# Sequence changes in a minibinder against CoA pyrophosphatase

The target was CoA pyrophosphatase from Acidobacteriota.

Target sequence: MADSNLRVVGPGVPDAAAPLLPAMNSADIRRRLAGHEPRILPPAEFEASVAMVLRPSAAGPEALFIERARKPSDPWSGQMALPGGRHDETDRDLRHTAERETVEEVGLSLEGARLIGRLDDQAGQRAGQGRRLRIAAFVYEVDADTGNDLVVNYEVAEAFWVPLAWFEERSRVIDYRHPPSPEVSFPGVVVGDPDRHIVWGLTFRFLAAFFEILGRRFAAGG

Starting binder sequence: MEIVEVDLPPEDVNDKEAIEKKINEELKKLLGSDDEPGGFRLPNERVDDDGEPTLRDPLNDDRFDDGDDDPIFVVVEKDKIKIIRIPPPQ

Predicted starting complex, target first:
Amino acid sequence: MADSNLRVVGPGVPDAAAPLLPAMNSADIRRRLAGHEPRILPPAEFEASVAMVLRPSAAGPEALFIERARKPSDPWSGQMALPGGRHDETDRDLRHTAERETVEEVGLSLEGARLIGRLDDQAGQRAGQGRRLRIAAFVYEVDADTGNDLVVNYEVAEAFWVPLAWFEERSRVIDYRHPPSPEVSFPGVVVGDPDRHIVWGLTFRFLAAFFEILGRRFAAGG
Amino acid sequence: MEIVEVDLPPEDVNDKEAIEKKINEELKKLLGSDDEPGGFRLPNERVDDDGEPTLRDPLNDDRFDDGDDDPIFVVVEKDKIKIIRIPPPQ
């Protein structure tokens, strides 16, 4: 009974005979996001934002993810994330932060992109610090031929497009144990190399919120 | 790695305010007195059997970590709280 609040799904157990879900539709995504009233948190001591960048493809919409570069001195480095970063004094607002950081991290200009919505803000809470960080997420749509030649900076090990449909596949759900905290596990979604490319934690929360807005099943969300 | 386990009385098991109070009491013991922020809140919640949120995941993003404090995780199980402190690498 230990993990009544946490559902652990074993690797590679497919849903037998389940019907395929309808393919995601970019127009429906735009409609759902336009109808969403984002929960905007009060300003925090530090503010940050990320960009959820969507691109249509023949197999359905894809989202841009980054793998953060590993730093030997930081056991929390090397994580899957969305492009983004902390607000700085030169940014006009948190949208500008997300756009500036996307250029800096992966060389992708969002100047021609359509801003199609904003997800609920996430709070950055650390023990003993209270609500010190607010993180916004802005959703952009780019053309199908955009982002084929990304150029990552020193903070990014890899950038790549992930089909959104992969987050509906239960076979990608794992019980992730991050090495600094081996006694605890968290739901994760494998989006590439199963030893490196796991979406969990903060990015998982943004994806779960996004899928809730769409009214679609997030595989780890049950 | 430092782990603190605290049992929850049966009356507190699904009581968000009681759980938050107990977490804050234990964090004060672990981190020291009034030099720490006074409030831990449950801003991100696990889903219980009734679909109600319980606790948040860690923020696993080095861009949003100020780097000066040990990571601390709070896990709420059915009848206990675990507070897990991970010291930085040497």

All structures and binding outcomes described here were computed rather than measured.

## Round 1: Asp49Thr

Binder Asp49, a loop residue with no assignable contacts in the uncertain starting pose, became threonine. The modelled interaction stayed about the same. Thr49 found no lasting partner on the target, and the starting design remained the parent sequence.

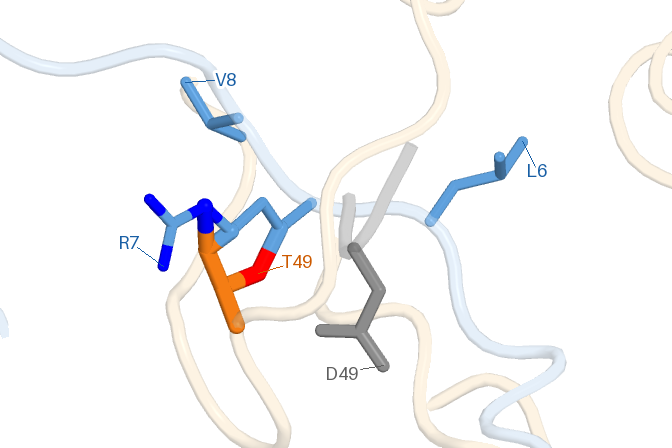
Asp49Thr near target Leu6, Arg7 and Val8, with the old side chain gray, the new one orange and target residues blue. The close-ups each come from a single predicted structure, whose polar contacts are dashed; the text goes by what most predictions agree on, which may be fewer bonds.

## Round 2: Pro37Asp and Pro43Phe

These changes replaced binder loop prolines, neither reliably placed against the target. Together they were expected neither to help nor to hurt. The pose remained uncertain, and both were dropped.

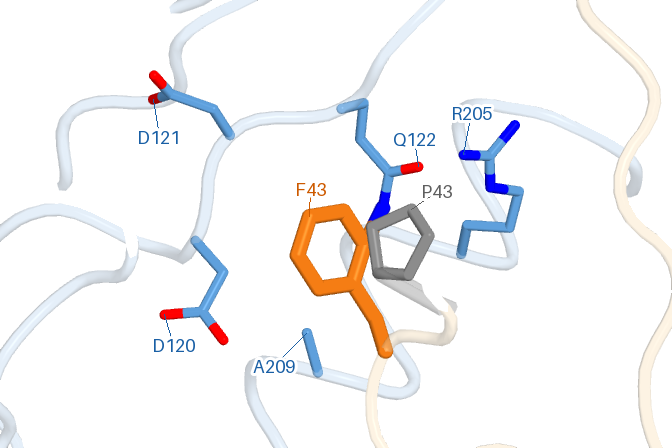
Pro43Phe near target Asp120, Gln122, Arg205 and Ala209, with the old binder superimposed on the new pose.

## Round 3: Glu36Asn, Asp65Arg and Pro89Gly

This round removed a charge, reversed another and replaced a proline, all in binder loops without established contacts. The modelled interaction was essentially unchanged. No dependable pose emerged, and the parent sequence stood.

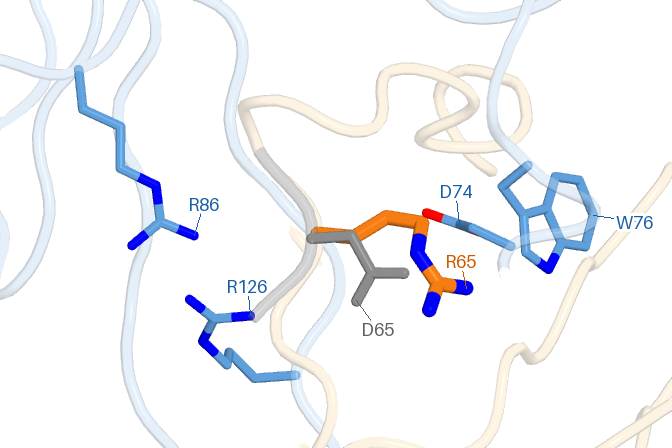
Asp65Arg near target Asp74, Trp76, Arg86 and Arg126.

## Round 4: Leu31Val, Arg56Glu and Asp62Asn

Binder Leu31 lay in the first helix, Arg56 in the third strand and Asp62 in a loop, none with known target partners. The combination was expected to hurt and was discarded. With both poses uncertain, contacts could not explain why.

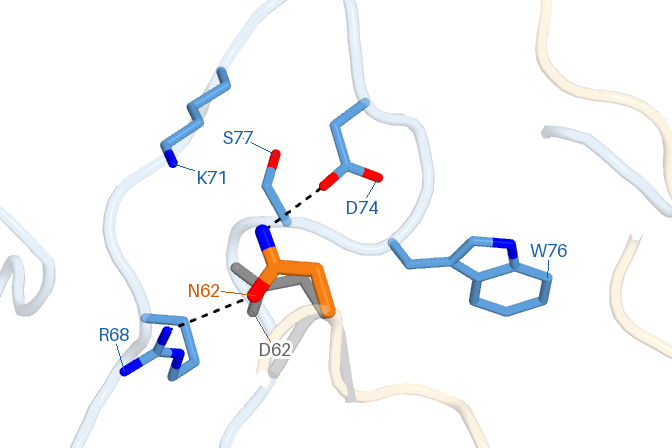
Asp62Asn near target Arg68, Asp74 and Trp76.

## Round 5: Val47Asn

Polar asparagine replaced binder Val47, a second-strand residue whose contacts were unresolved. This made little difference to the modelled interaction. The binder still lacked a settled position, and valine was retained.

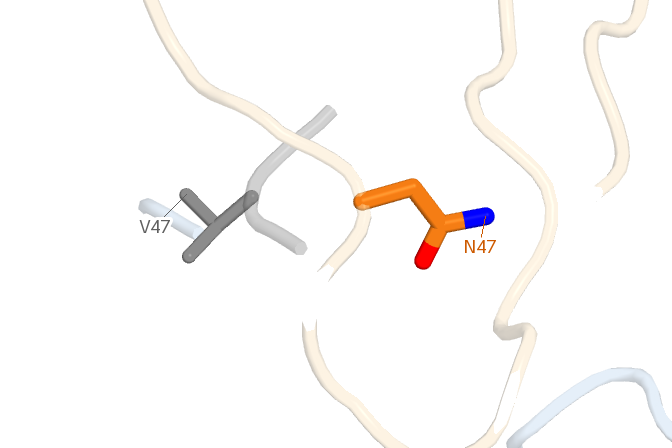
Val47Asn, with the old binder superimposed on the new pose and no target residue near enough to draw.

## Round 6: Glu45Tyr and Pro71Gln

The changes fell on binder Glu45, in a loop, and Pro71, in the fourth strand, both still without defined contacts. The modelled interaction got stronger, and the variant became the parent sequence.

Gln71 lay against target Trp76, whereas Tyr45 made no persistent contact. Glutamine may have offered a useful surface to the indole ring, and removing proline may have favored the strand, but neither change was tested alone.

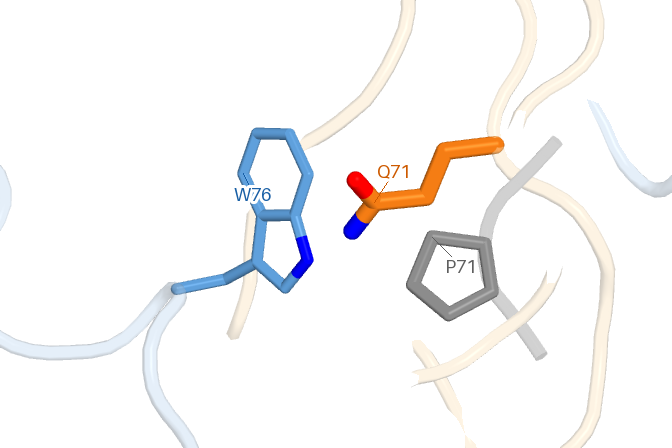
Pro71Gln beside target Trp76.

## Round 7: Glu36Leu, Asp48Asn and Asp57Gln

Binder loop residue Glu36 had grazed target Gln125 and Arg132, and second-strand Asp48 had brushed target Gly222. Third-strand Asp57 had rested against target Arg205 and formed a salt bridge with it. Replacing these acids left the modelled interaction about level, so the changes were not kept.

Leu36 met target Ala123 and Gly124, while Asn48 had no regular partner. Gln57 stayed against Arg205 without the salt bridge, and the backbone of binder Pro58 gained a hydrogen bond to that arginine. Gains and losses may have cancelled.

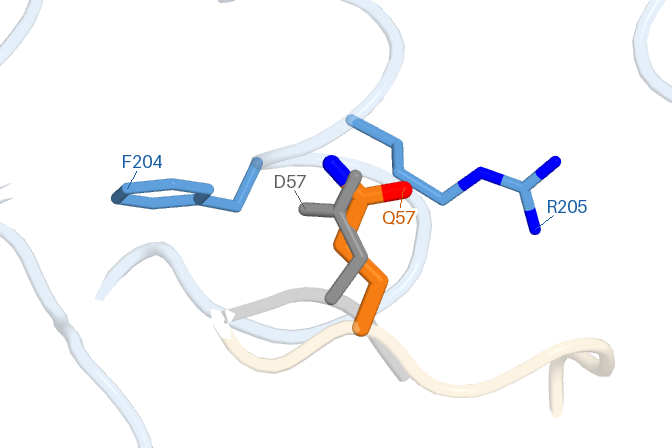
Asp57Gln beside target Phe204 and Arg205.

## Round 8: Gly38Tyr

Binder Gly38, in a loop, had hydrogen-bonded through its backbone to target Arg39. Tyrosine here was expected to help, and it entered the parent sequence.

Tyr38 packed against target Ala123 and hydrogen-bonded to the backbone of target Gly124. Such small residues plausibly left room for a ring with a polar tip. The pose also shifted: binder Asn44 reached target Phe204 and binder Pro58 bonded to target Arg205, while the salt bridge from binder Lys16 to target Glu212 was among the losses. The benefit may therefore have extended beyond the local fit.

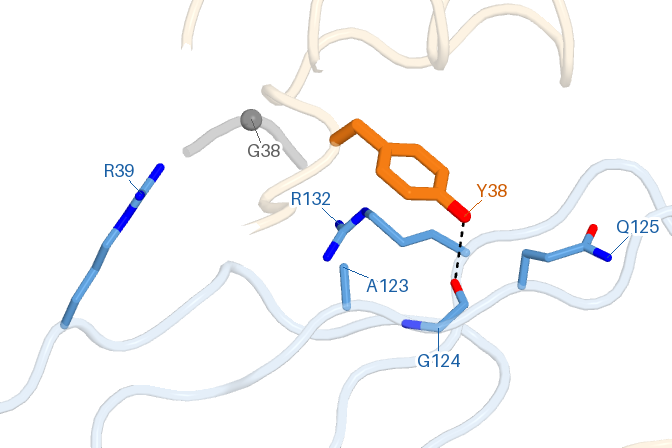
Gly38Tyr among target Arg39, Ala123, Gly124, Gln125 and Arg132.

## Round 9: Ile86Arg

Arginine replaced binder Ile86, a fifth-strand residue with no sustained target contact. The result was a stronger modelled interaction, and the change was carried forward.

Binder Arg86 formed a salt bridge with target Glu183. Binder Lys16 also regained target Glu212, and binder Gln71 hydrogen-bonded to target Ser181. A long, flexible side chain may have suited this polar target loop better than branched isoleucine, although the contribution of charge was not separable.

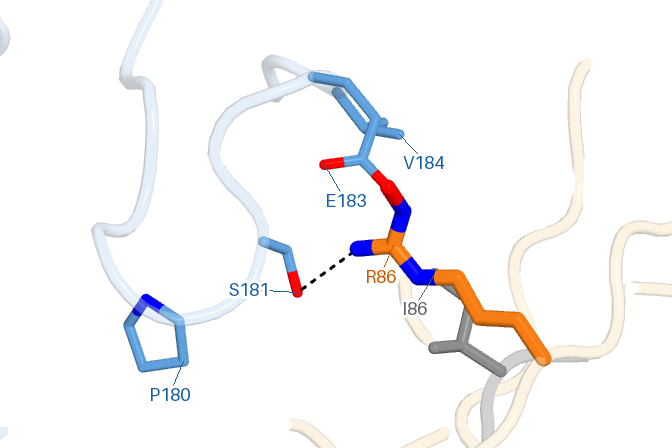
Ile86Arg beside target Pro180, Ser181, Glu183 and Val184.

## Round 10: Asn44Gly, Asp57Val and Phe73Tyr

Binder loop residue Asn44 had leaned on target Phe204, and Asp57 had paired with target Arg205. Fourth-strand Phe73 had packed against target Val184 and Phe186. Together the changes strengthened the modelled interaction and were adopted.

Gly44 made a backbone-to-backbone hydrogen bond with target Gly222. Val57 traded the salt bridge for packing against Phe204 and Arg205, and Tyr73 kept the ring contacts while adding a hydrogen bond to target Ser181. Nonpolar coverage of the target helix and the new hydroxyl could both have outweighed losses elsewhere, including the salt bridge from binder Asp34 to target Arg132.

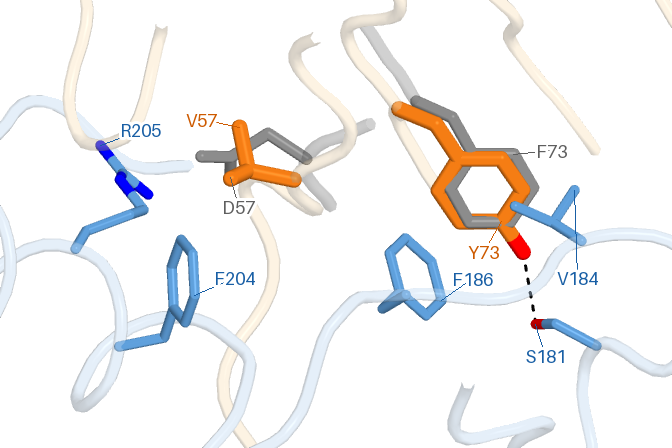
Phe73Tyr and Asp57Val with target Ser181, Val184, Phe186, Phe204 and Arg205.

## Round 11: Tyr45Glu, Pro58Val and Arg63Glu

Binder Tyr45 had only skimmed target Gly222. Third-strand Pro58 had nestled against target Phe186, Trp200 and Gly201, its backbone bonded to target Arg205. Loop residue Arg63 had hydrogen-bonded to the backbones of target Leu82 and Gly84, despite lying against the like-charged target Arg68. The modelled interaction got much weaker, and the variant was rejected.

Glu63 formed a salt bridge with Arg68 but lost the bonds to the target backbone. Val58 lost Gly201 and Arg205, while Glu45 made a backbone hydrogen bond with target Gly221. The original hydrogen bonds may have mattered more than charge matching, though no single change could be blamed.

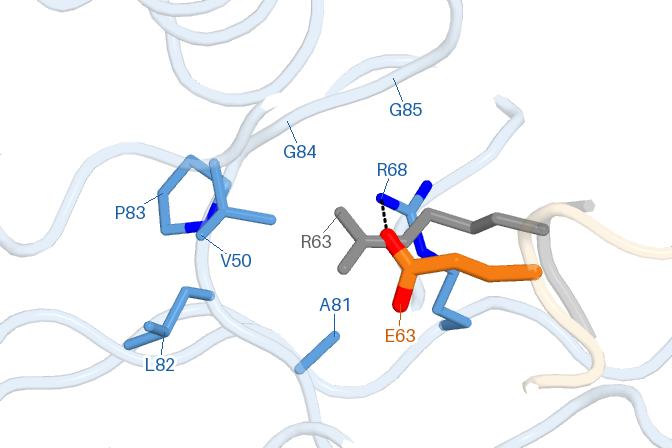
Arg63Glu among target Arg68, Leu82, Pro83 and Gly84.

## Round 12: Phe64His and Gln71Asn

Binder loop residue Phe64 had occupied a largely nonpolar pocket lined by target Ala48, Gly85, Arg86, Leu133, Ile135 and Leu202. Binder Gln71 had touched target Trp76. The pair of changes was expected to hurt considerably and was not retained.

The binder shifted, leaving His64 against only target Arg126. The shorter Asn71 hydrogen-bonded to target Ser181 but no longer reached Trp76. Polar histidine probably suited the pocket poorly, although the asparagine may have contributed.

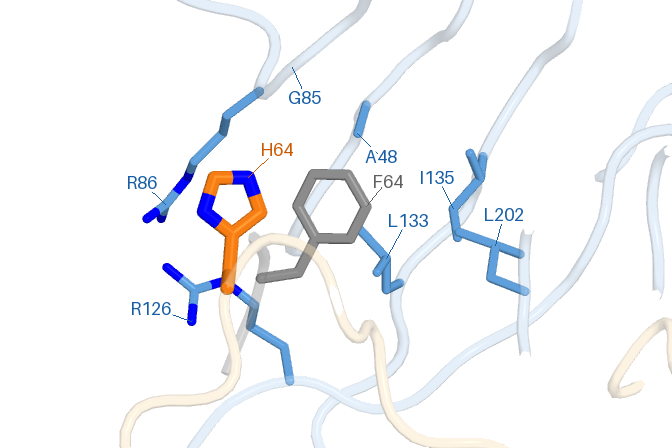
Phe64His with target Ala48, Arg126, Leu133, Ile135 and Leu202.

## Round 13: Arg86Met

Binder Arg86, which had formed a salt bridge with target Glu183, became uncharged methionine. The modelled interaction held roughly steady, and arginine stayed.

Met86 had no consistent target contact. The salt bridge thus appeared dispensable in this parent sequence, and the gain in round 9 may have owed something to removing isoleucine.

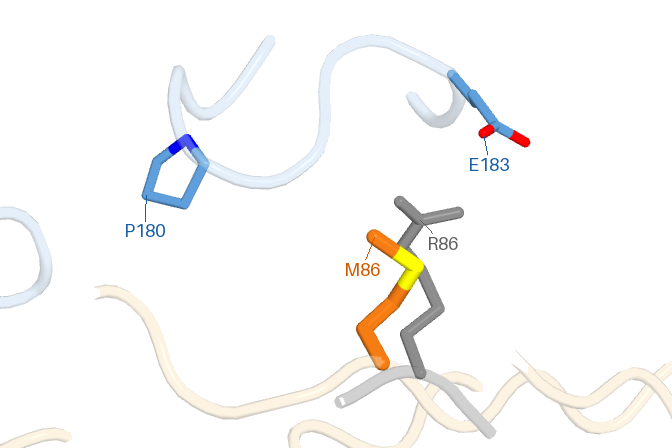
Arg86Met near target Pro180 and Glu183.

## Round 14: Glu2Lys and Pro43Ala

Binder Glu2, in the first strand, had no stable target contact, while loop residue Pro43 had rested on target Arg205. These changes were expected to help, and both joined the parent sequence.

Ala43 settled against target Ala209, and Lys2 remained without a partner. A small side chain may have let the loop fit the target helix more closely, but an indirect effect of the charge reversal could not be excluded.

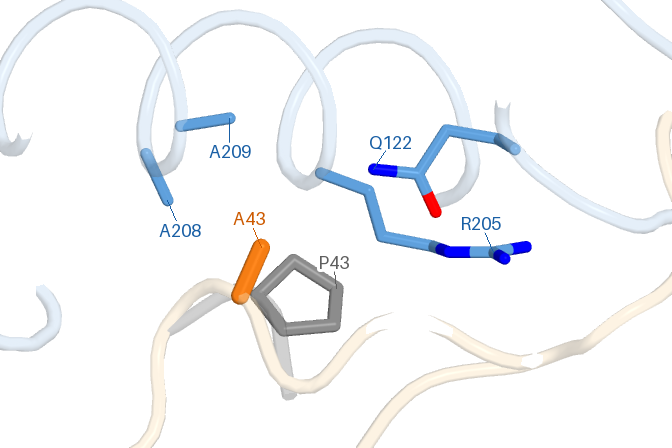
Pro43Ala beside target Gln122, Arg205, Ala208 and Ala209.

## Round 15: Ser33Leu and Asp48Asn

Binder loop residue Ser33 had made glancing contact with target Gly130, and Asp48 had no regular partner. No appreciable change in the modelled interaction followed, and the parent sequence was kept.

Leu33 packed against target Gly130 and Arg132, Asn48 stayed unengaged, and backbone hydrogen bonds appeared elsewhere. The added contacts did not explain the flat result.

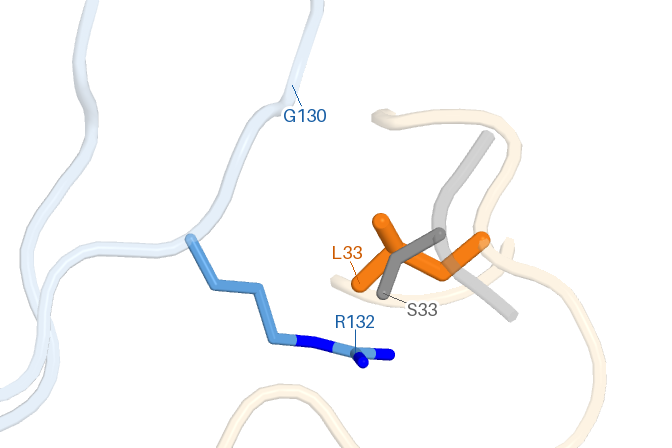
Ser33Leu beside target Gly130 and Arg132.

## Round 16: Ala43Lys and Asp62Asn

Binder Ala43 had sat against target Ala209. Binder Asp62 had formed a salt bridge with target Arg68 while touching target Trp76 and Gln79. The changes weakened the modelled interaction sharply and were discarded.

Lys43 only brushed target Asp120, Ala208, Ala209 and Glu212. Asn62 kept Trp76 and bonded to its backbone but lost the salt bridge. Excess bulk at position 43 or lost charge at position 62 could have been responsible. Asp62Asn had also featured in the unfavorable round 4, again with other changes.

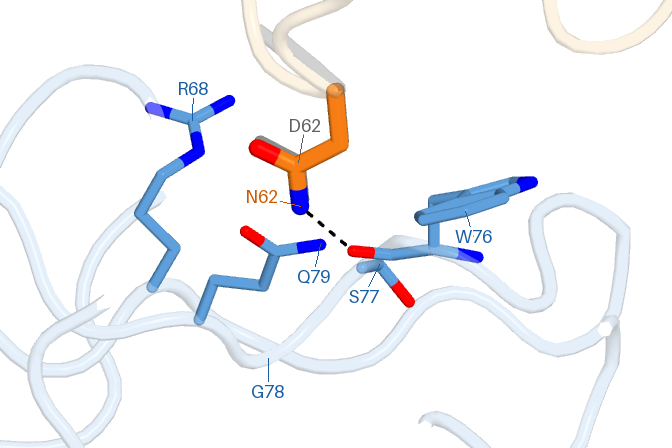
Asp62Asn among target Arg68, Trp76 and Gln79.

## Round 17: Tyr73Arg and Ile84Phe

Binder Tyr73 had packed against target Val184 and Phe186 and hydrogen-bonded to target Ser181. Fifth-strand Ile84 had no enduring target contact. Replacing both was expected to hurt greatly, so the parent sequence stood.

The variant could no longer be placed reliably. Arginine may have been a poor substitute for a ring on this nonpolar patch, or phenylalanine may have disturbed the binder's own packing.

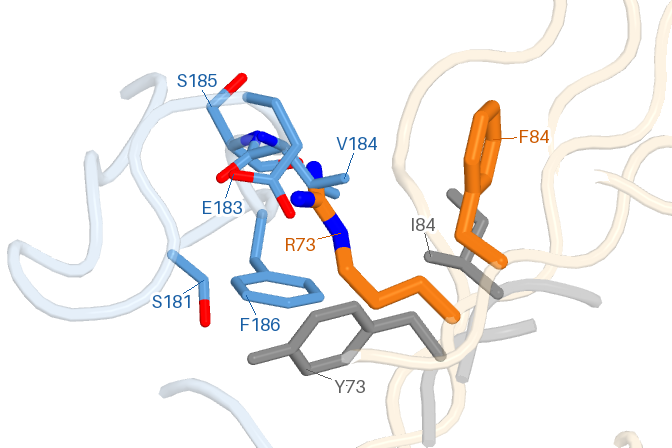
Tyr73Arg and Ile84Phe, superimposed on the earlier pose near target Ser181, Val184 and Phe186.

## Round 18: Arg41Lys and Leu59Ile

Both changes were conservative substitutions in binder loops. Arg41 had formed a salt bridge with target Asp120 and lain against target Gln122 and the like-charged Arg39, while Leu59 had touched target Gln125. The modelled interaction became far weaker, and neither change was kept.

Lys41 lost steady contact, and Ile59 moved to target Leu202. The pose shifted, breaking binder salt bridges to target Arg39, Arg132 and Glu212. Arginine's broad guanidinium group or leucine's shape may have helped hold the original arrangement.

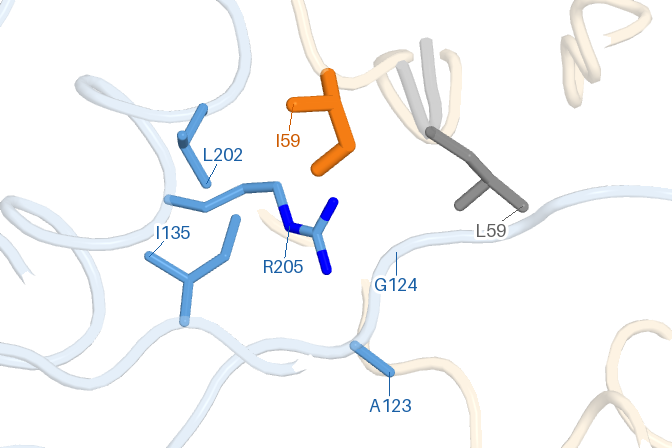
Leu59Ile near target Ala123, Ile135, Leu202 and Arg205, with the old binder superimposed on the new pose.

## Final design

The best design came from round 14 and carried Glu2Lys, Gly38Tyr, Pro43Ala, Asn44Gly, Glu45Tyr, Asp57Val, Pro71Gln, Phe73Tyr and Ile86Arg. Its modelled interaction was far stronger than the starting design's, and its interface was confidently predicted.

Final binder sequence: MKIVEVDLPPEDVNDKEAIEKKINEELKKLLGSDDEPYGFRLAGYRVDDDGEPTLRVPLNDDRFDDGDDDQIYVVVEKDKIKIIRRPPPQ

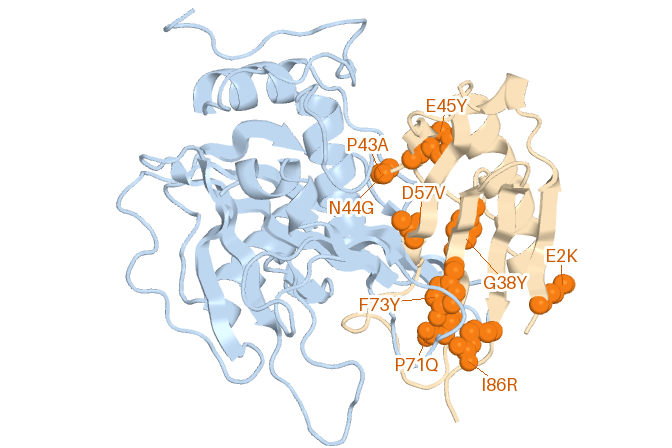
The final complex, with the target pale blue, the binder pale orange and side chains differing from the start as orange spheres.

## What the predictions favored

The predictions favored nonpolar binder side chains at the core of the interface: Phe64 in the pocket around target Leu133, Ile135 and Leu202, Pro58 against target Phe186 and Trp200, and Val57 against target Phe204 and Arg205. Tyrosines at binder positions 38 and 73 combined packing with hydrogen bonding, to target Gly124 and Ser181 respectively. Small Ala43 suited target Ala209, and Gln71 was long enough to reach target Trp76.

Among charged binder residues, the predictions favored retaining Arg41 opposite target Asp120, Asp62 opposite target Arg68, and Arg63 bonded to the backbones of target Leu82 and Gly84. Binder position 86 tolerated methionine about as well as arginine.

Disfavored variants put polar or charged groups in place of the rings at binder positions 64 and 73, enlarged position 43, removed the acid at 62, altered 58 and 63, or made conservative swaps at 41 and 59. Each involved several changes at once, so these cautions applied more firmly to the combinations than to any one residue.